Interviewer: The target is phage FluMu protein gp41, from Burkholderiales.

Target sequence: MPNFVGKFKKGMKIGKEVHMDYELREMTTEDMLEAEVEAPLSTPMNYKAAVAARQLVRVGSYEGPFTTGMVRKLHPVDFNELTMVGLDEVAKLGEDSSPSVETD

Starting minibinder: NHGLTPKEIRELRDELGKVEKLIKKSPEVLPMLENEEPEAKEQARALGLDSPAVMKMIEQHYKNDTKAVKVVRALLKARRDEILDLI

Predicted complex (target, then binder):
């Protein structure tokens, strides 16, 4: 699958610059398992920030490293978009392909 | 084991253990989120942050977290089943 490319509404501050565009790669099982070690799924807001930080390929011209803290410091509108992009895409594919979705 | 090396089988079994552990310890997160949302709204009201916009923000946060937990659990269960077929 191609990477998710989008634009922030308020942007991510890196050093003294604010960057408006981002690129995420597809979420992997390793991302999900490593995120759990850093921030348990029982704290889902921190958990999904940890997953998003692992998915980030670049923000503007900055190509990493990305941390959970960088994601957590985003304006709430940008945080919600970034952390939900991959999850919304997975949920959308289930709905578009058939009435069933990938759940237990 | 269908063409897998012993190293590959050990790596899949290690991954399976981690996946199963997370599946097993996460089911109570959903009712926890359901219980937390009204408490968060009450706290916001007590602080004078009771506008419709703030209430909707709180609702959206809990909706997003619930979706995240459900989707992550579904993906982990699919991976668990995939590993079990491989080994």
């Amino acid at each position: 699958m191609p990477n998710f490319v989008g634009k922030f509404k308020k942007g991510m501050k890196i050093g003294k610059e604010v960057h408006m565009d981002y690129e995420l790669r597809e979420m992997t099982t390793e991302d999900m398992l490593e995120a759990e070690v850093e921030a348990p799924l029982s704290t889902p807001m921190n958990y999904k920030a940890a997953v998003a930080a692992r998915q980030l390929v670049r923000v503007g011209s900055y190509e990493g490293p990305f941390t959970t803290g960088m994601v957590r410091k985003l304006h709430p509108v940008d945080f919600n978009e970034l952390t939900m992009v991959g999850l919304d895409e997975v949920a959308k594919l289930g709905e578009d392909s058939s009435p069933s979705v990938e759940t237990d | 084991n269908h063409g897998l090396t012993p190293k590959e089988i050990r790596e899949l079994r290690d991954e399976l253990g981690k996946v199963e552990k997370l599946i097993k310890k996460s089911p109570e997160v959903l009712p926890m989120l359901e219980n937390e949302e009204p408490e968060a709204k009450e706290q916001a009201r007590a602080l004078g942050l009771d506008s419709p916009a703030v209430m909707k923000m709180i609702e959206q946060h809990y909706k997003n977290d619930t979706k995240a937990v459900k989707v992550v659990r579904a993906l982990l269960k699919a991976r668990r089943d995939e590993i079990l077929d491989l080994i």

Designer: Every structure and outcome here is a computed prediction, not a laboratory measurement.

Interviewer: The first mutant combines L22N and A68F. The binder's Leu22 rests on target Glu36 and Leu41, while its Ala68 grazes target Lys48 and Leu87. What happens?

Designer: The modelled interface deteriorates sharply, so the starting sequence remains the working design. No reliable complex emerges, and this pair alone cannot show which mutation is responsible.

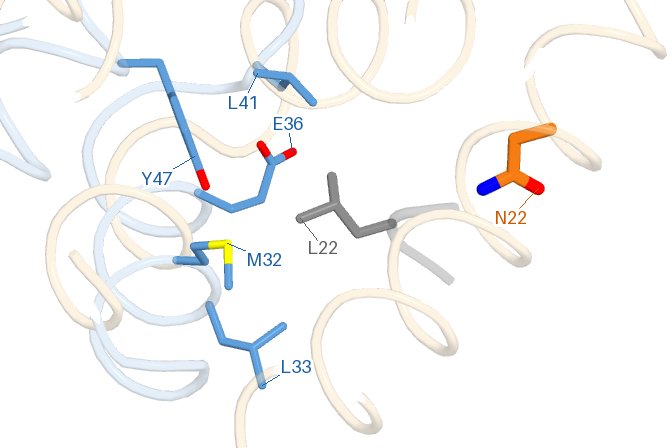
L22N overlaid on the earlier pose, with the old side chain gray, the new one orange, and target Met32, Leu33, Glu36, Leu41 and Tyr47 blue. Dashes in these pictures mark polar contacts in a single prediction; the description keeps to bonds found in a majority of the models.

Interviewer: What about D65N with A74L? In the binder's second helix, Asp65 touches target Pro44 and forms a salt bridge with Lys48. Binder Ala74 has no consistent partner.

Designer: The pair is predicted to be beneficial, and both enter the working design. Asn65 keeps target Pro44, adds Met45 and hydrogen-bonds to Lys48, while binder Val69 loses Pro44. Leu74 makes no steady contact, so the amide is a plausible source of the gain, though neither mutation is isolated.

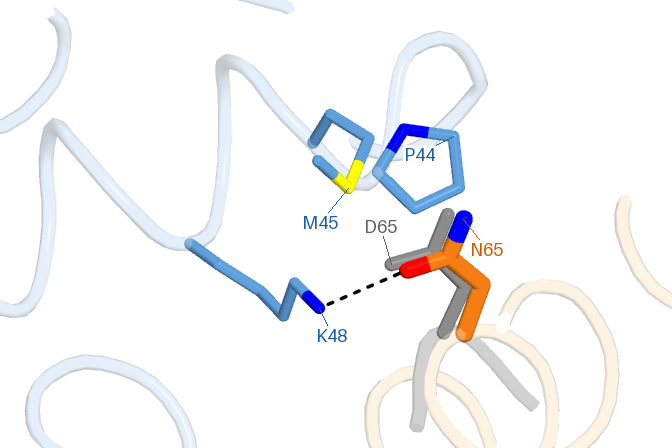
D65N beside target Pro44, Met45 and Lys48.

Interviewer: And V19L with N65V? Binder Val19, in the first helix, lies against target Leu33, and Asn65 has the contacts you just described.

Designer: They are predicted to be highly damaging and are dropped. The binder has no dependable placement. Valine cannot supply the hydrogen bond, and leucine may crowd position 19; either could matter.

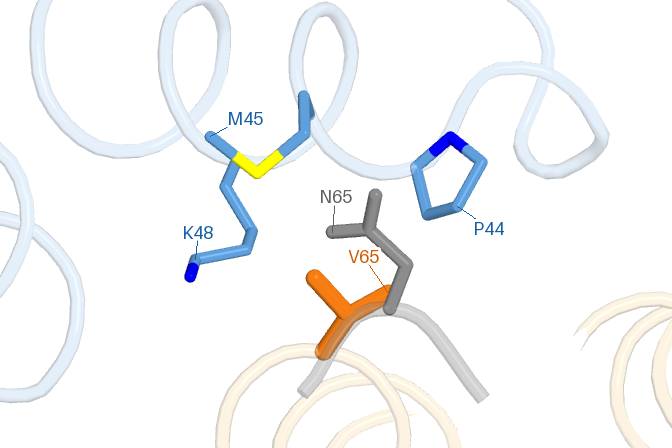
N65V near target Pro44, Met45 and Lys48.

Interviewer: How does A68F fare alone? Binder Ala68 now leans on target Lys48.

Designer: The modelled interface improves, and Phe68 joins the working design. Its ring reaches target Met27, Tyr47, Lys48, Val51, Met84 and Leu87, apparently filling a largely hydrophobic pocket that alanine leaves empty. That casts suspicion on L22N in the first mutant, although the background has changed too.

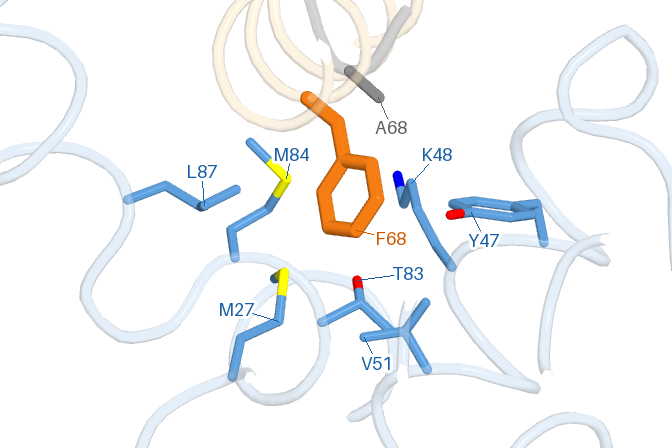
A68F among target Met27, Tyr47, Lys48, Val51, Met84 and Leu87.

Interviewer: Take L47K with A78M. Neither Leu47 in the binder's first helix nor Ala78 in its second regularly meets the target.

Designer: The combination is predicted to be neutral and is not kept. Neither new side chain finds a lasting partner. Binder Lys77 loses its salt bridge to target Asp104, which suggests that this bridge contributes little.

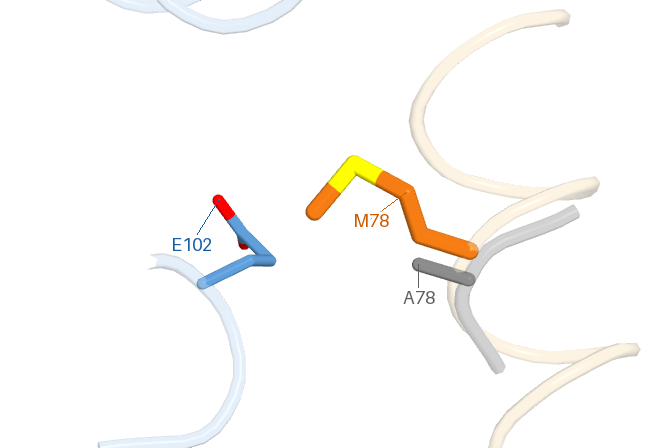
A78M with target Glu102.

Interviewer: What of L22S with F68M? Binder Leu22 currently touches target Glu36, and Phe68 occupies the pocket.

Designer: This mutant is predicted to be deleterious, so the working design stands. Met68 retains target Tyr47, Lys48 and Leu87 but misses Met27, Val51 and Met84. Ser22 hydrogen-bonds to Glu36, while binder Lys25 loses its salt bridge there and binder Val69 leaves target Leu41. Poorer packing at either site could explain the decline.

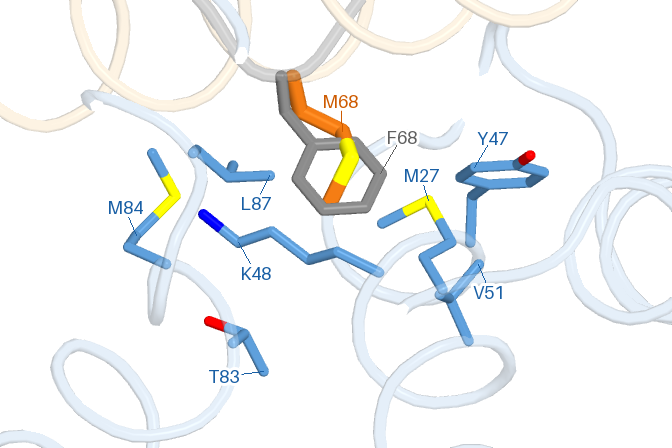
F68M amid target Met27, Tyr47, Lys48, Val51, Met84 and Leu87.

Interviewer: Then K18I with F68L? Binder Lys18 lies along target Leu33, and the pocket's phenylalanine is replaced again.

Designer: The modelled interface deteriorates greatly, and neither is retained. Ile18 still touches Leu33. Leu68 meets target Pro44, Lys48 and Leu87, giving up Met27, Tyr47, Val51 and Met84. It seems to fill the pocket less well, but K18I may share the blame.

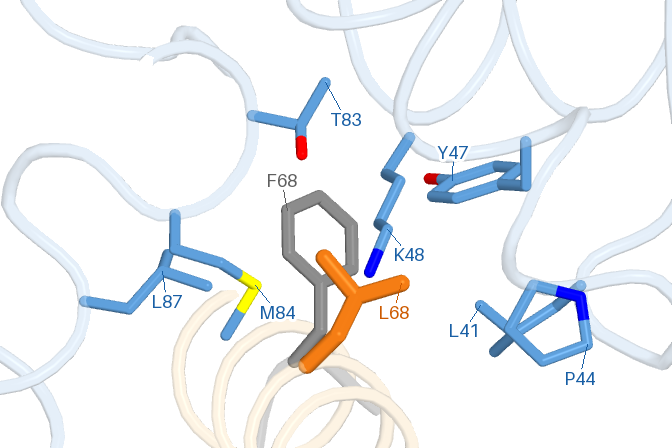
F68L with target Pro44, Tyr47, Lys48, Met84 and Leu87.

Interviewer: Suppose L22S comes with K77G. Binder Leu22 contacts target Glu36, and binder Lys77 pairs with target Asp104.

Designer: That is predicted to be severely damaging and is discarded. There is no trustworthy pose to inspect. Serine removes hydrophobic bulk, and glycine may loosen the second helix, but their effects cannot be separated.

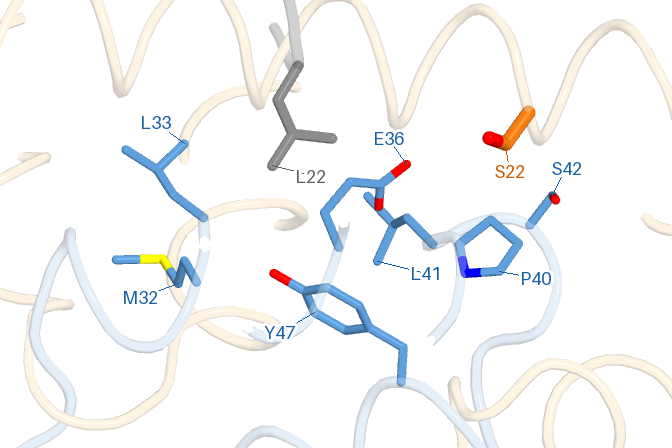
L22S overlaid on the earlier pose, near target Met32, Leu33, Glu36 and Leu41.

Interviewer: What does K18I do by itself, replacing the lysine against target Leu33?

Designer: It is predicted to be strongly deleterious, so Lys18 stays. No convincing complex forms, showing that this mutation can do harm without F68L. Perhaps the site needs a flexible chain with a charged tip. The contacts do not settle it, since Ile18 reaches Leu33 in the double mutant.

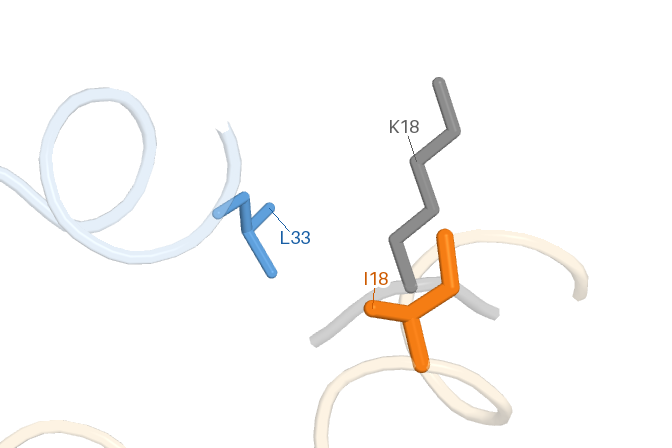
K18I beside target Leu33.

Interviewer: And L47K alone, where the binder's leucine has no regular target contact?

Designer: It is predicted to be tolerated, with no real gain, and is left out. Lys47 does not engage the target either, which fits a position outside the interface.

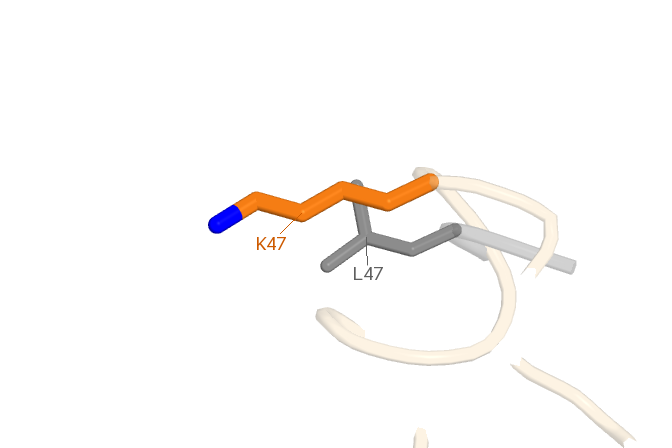
L47K, with no target residue close enough to draw.

Interviewer: How about F68I with R73K? Binder Phe68 sits in the pocket, and Arg73 forms a salt bridge with target Asp104.

Designer: The modelled interface deteriorates, leaving the working design unchanged. Ile68 touches target Pro44, Met45, Lys48 and Met84, missing much of the pocket, and Lys73 does not hold the bridge. Binder Asn65 also switches its hydrogen bond from Lys48 to the backbone of Met45. A smaller residue at 68 again looks like a poor fit, though R73K may contribute.

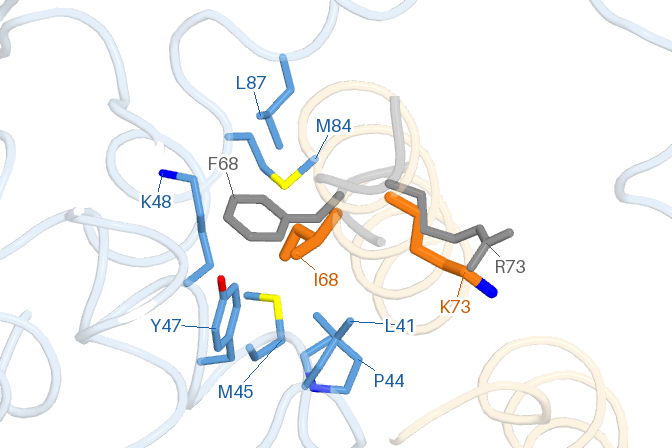
F68I and R73K, with target Pro44, Met45, Lys48 and Met84.

Interviewer: Consider L22Y with K67R. Binder Leu22 meets target Glu36, while binder Lys67 rests on target Met84 and pairs with Asp88.

Designer: These are predicted to be damaging and are not adopted. Tyr22 touches target Leu33 and Glu36, but binder Lys25 loses its bridge to Glu36. Arg67 keeps Asp88 and lets go of Met84. Binder Leu74 gains target Ala91 and Glu95 as binder Val71 loses target Val90, so the bulkier residues may shift the helices unfavorably.

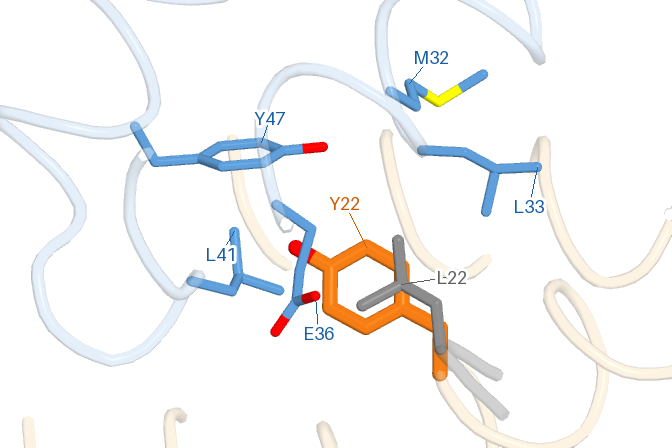
L22Y near target Met32, Leu33, Glu36, Leu41 and Tyr47.

Interviewer: What about A78M alone, given that binder Ala78 has no steady partner?

Designer: The modelled interface is about as good as before, and the alanine remains. Met78 reaches target Leu93, while binder Lys77 parts from target Asp104. These changes may cancel, or both may be unimportant.

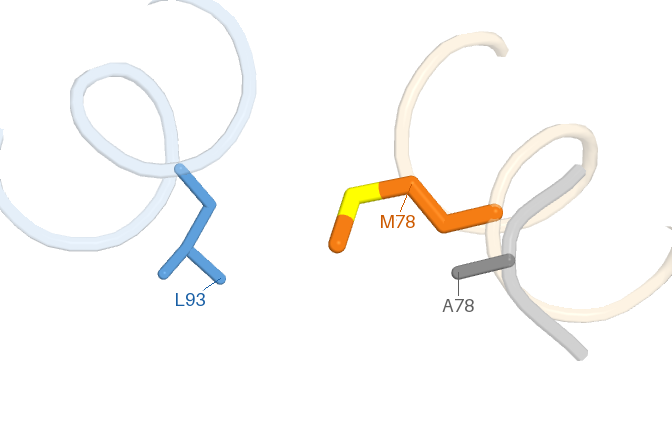
A78M beside target Leu93.

Interviewer: And F68E with V72G? Binder Phe68 fills the pocket, and Val72 sits against target Met32.

Designer: The pair is predicted to be highly deleterious and is set aside. No credible binding arrangement appears. Burying a carboxylate in a hydrophobic pocket is probably costly, while glycine removes packing and may weaken the helix.

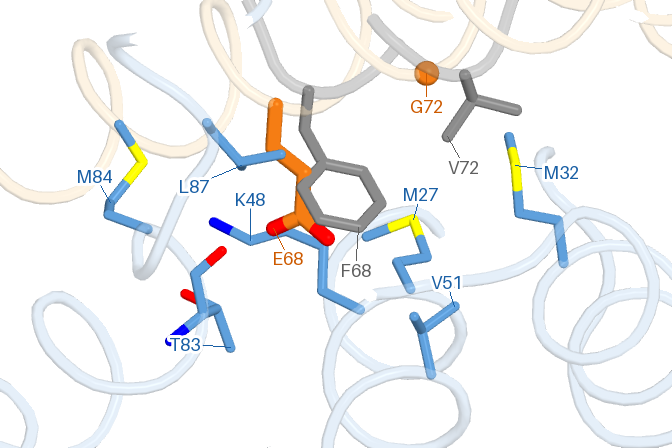
F68E and V72G among target Met27, Met32, Lys48, Val51, Met84 and Leu87.

Interviewer: What follows from N35V? Asn35, in the binder's first helix, makes no consistent target contact.

Designer: The modelled interface deteriorates, so Asn35 is retained. Val35 has no steady partner either, and the contacts leave this result unexplained.

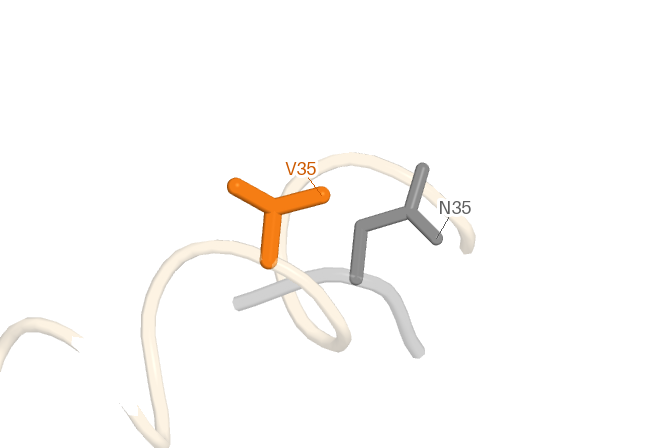
N35V, with no target residue near enough to show.

Interviewer: How does H61M with R79N fare? In the binder's second helix, His61 touches target Met45 and Arg79 touches target Thr29.

Designer: It is predicted to be very damaging, and neither mutation is carried forward. The binder's placement becomes uncertain. These residues lie at opposite ends of the helix's contact face and may steady it, but either change could dominate.

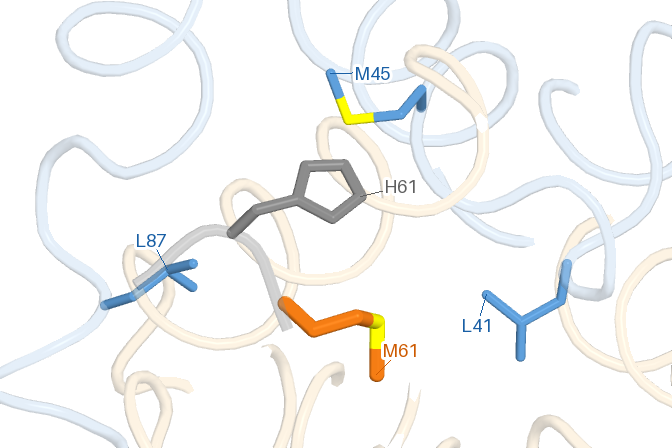
H61M overlaid on the earlier pose, with target Leu41, Met45 and Leu87.

Interviewer: And P27G with A78M? Neither binder Pro27, in the first helix, nor Ala78 holds a target contact.

Designer: Together they are predicted to be advantageous, and both enter the working design. Neither Gly27 nor Met78 steadily touches the target, so direct contacts offer no explanation. Since A78M alone is neutral, the gain points to P27G or the combination. Removing proline might let the first helix settle differently.

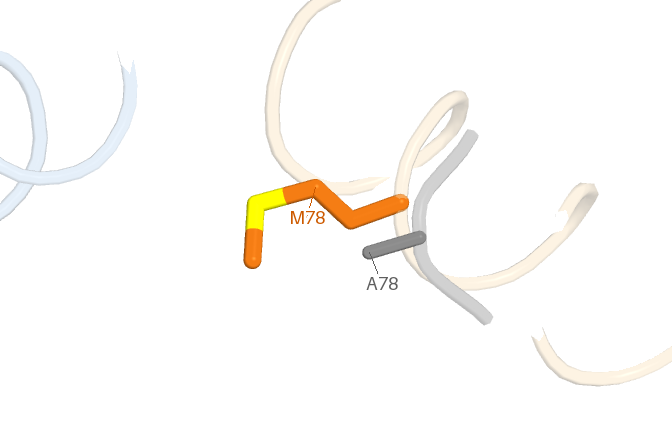
A78M, with no target residue within drawing range.

Interviewer: Which design is best overall?

Designer: The one carrying P27G, D65N, A68F, A74L and A78M. Its interface is confidently modelled and predicted to be far better than the starting one.

Final sequence: NHGLTPKEIRELRDELGKVEKLIKKSGEVLPMLENEEPEAKEQARALGLDSPAVMKMIEQHYKNNTKFVKVVRLLLKMRRDEILDLI

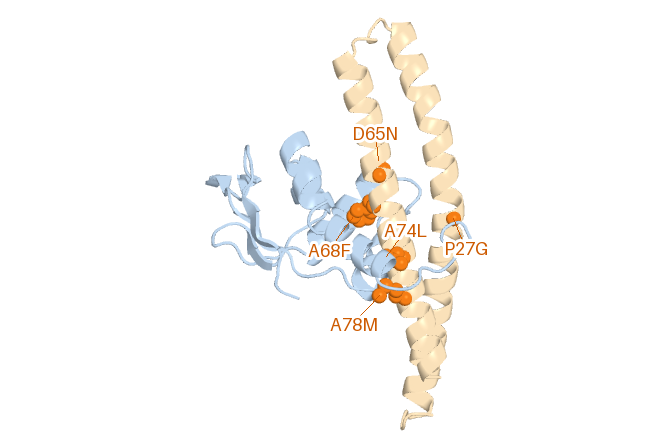
The final complex, with the target pale blue, the binder pale orange and side chains that differ from the start as orange spheres.

Interviewer: What does this target want from a binder?

Designer: The predictions favor phenylalanine at binder position 68, in the pocket lined by target Met27, Tyr47, Lys48, Val51, Met84 and Leu87. Hydrophobic binder residues extend that patch: Val69 against target Leu41, Val71 against Leu87 and Val90, and Val72, Leu75 and Leu76 against Met32. On the first helix, binder Val19 and Lys18 cover target Leu33, and binder Leu22 lies over target Glu36 and Leu41.

Around this core, the favored design has an amide at 65 for target Lys48 and lysines at 25 and 67 for target Glu36 and Asp88, and it keeps its own His61, Arg79 and Asn35.

The predictions argue directly against isoleucine at 18 and valine at 35. They also disfavor smaller or charged replacements for Phe68, polar replacements for Leu22, and glycine in the second helix, though those warnings rest on paired mutations.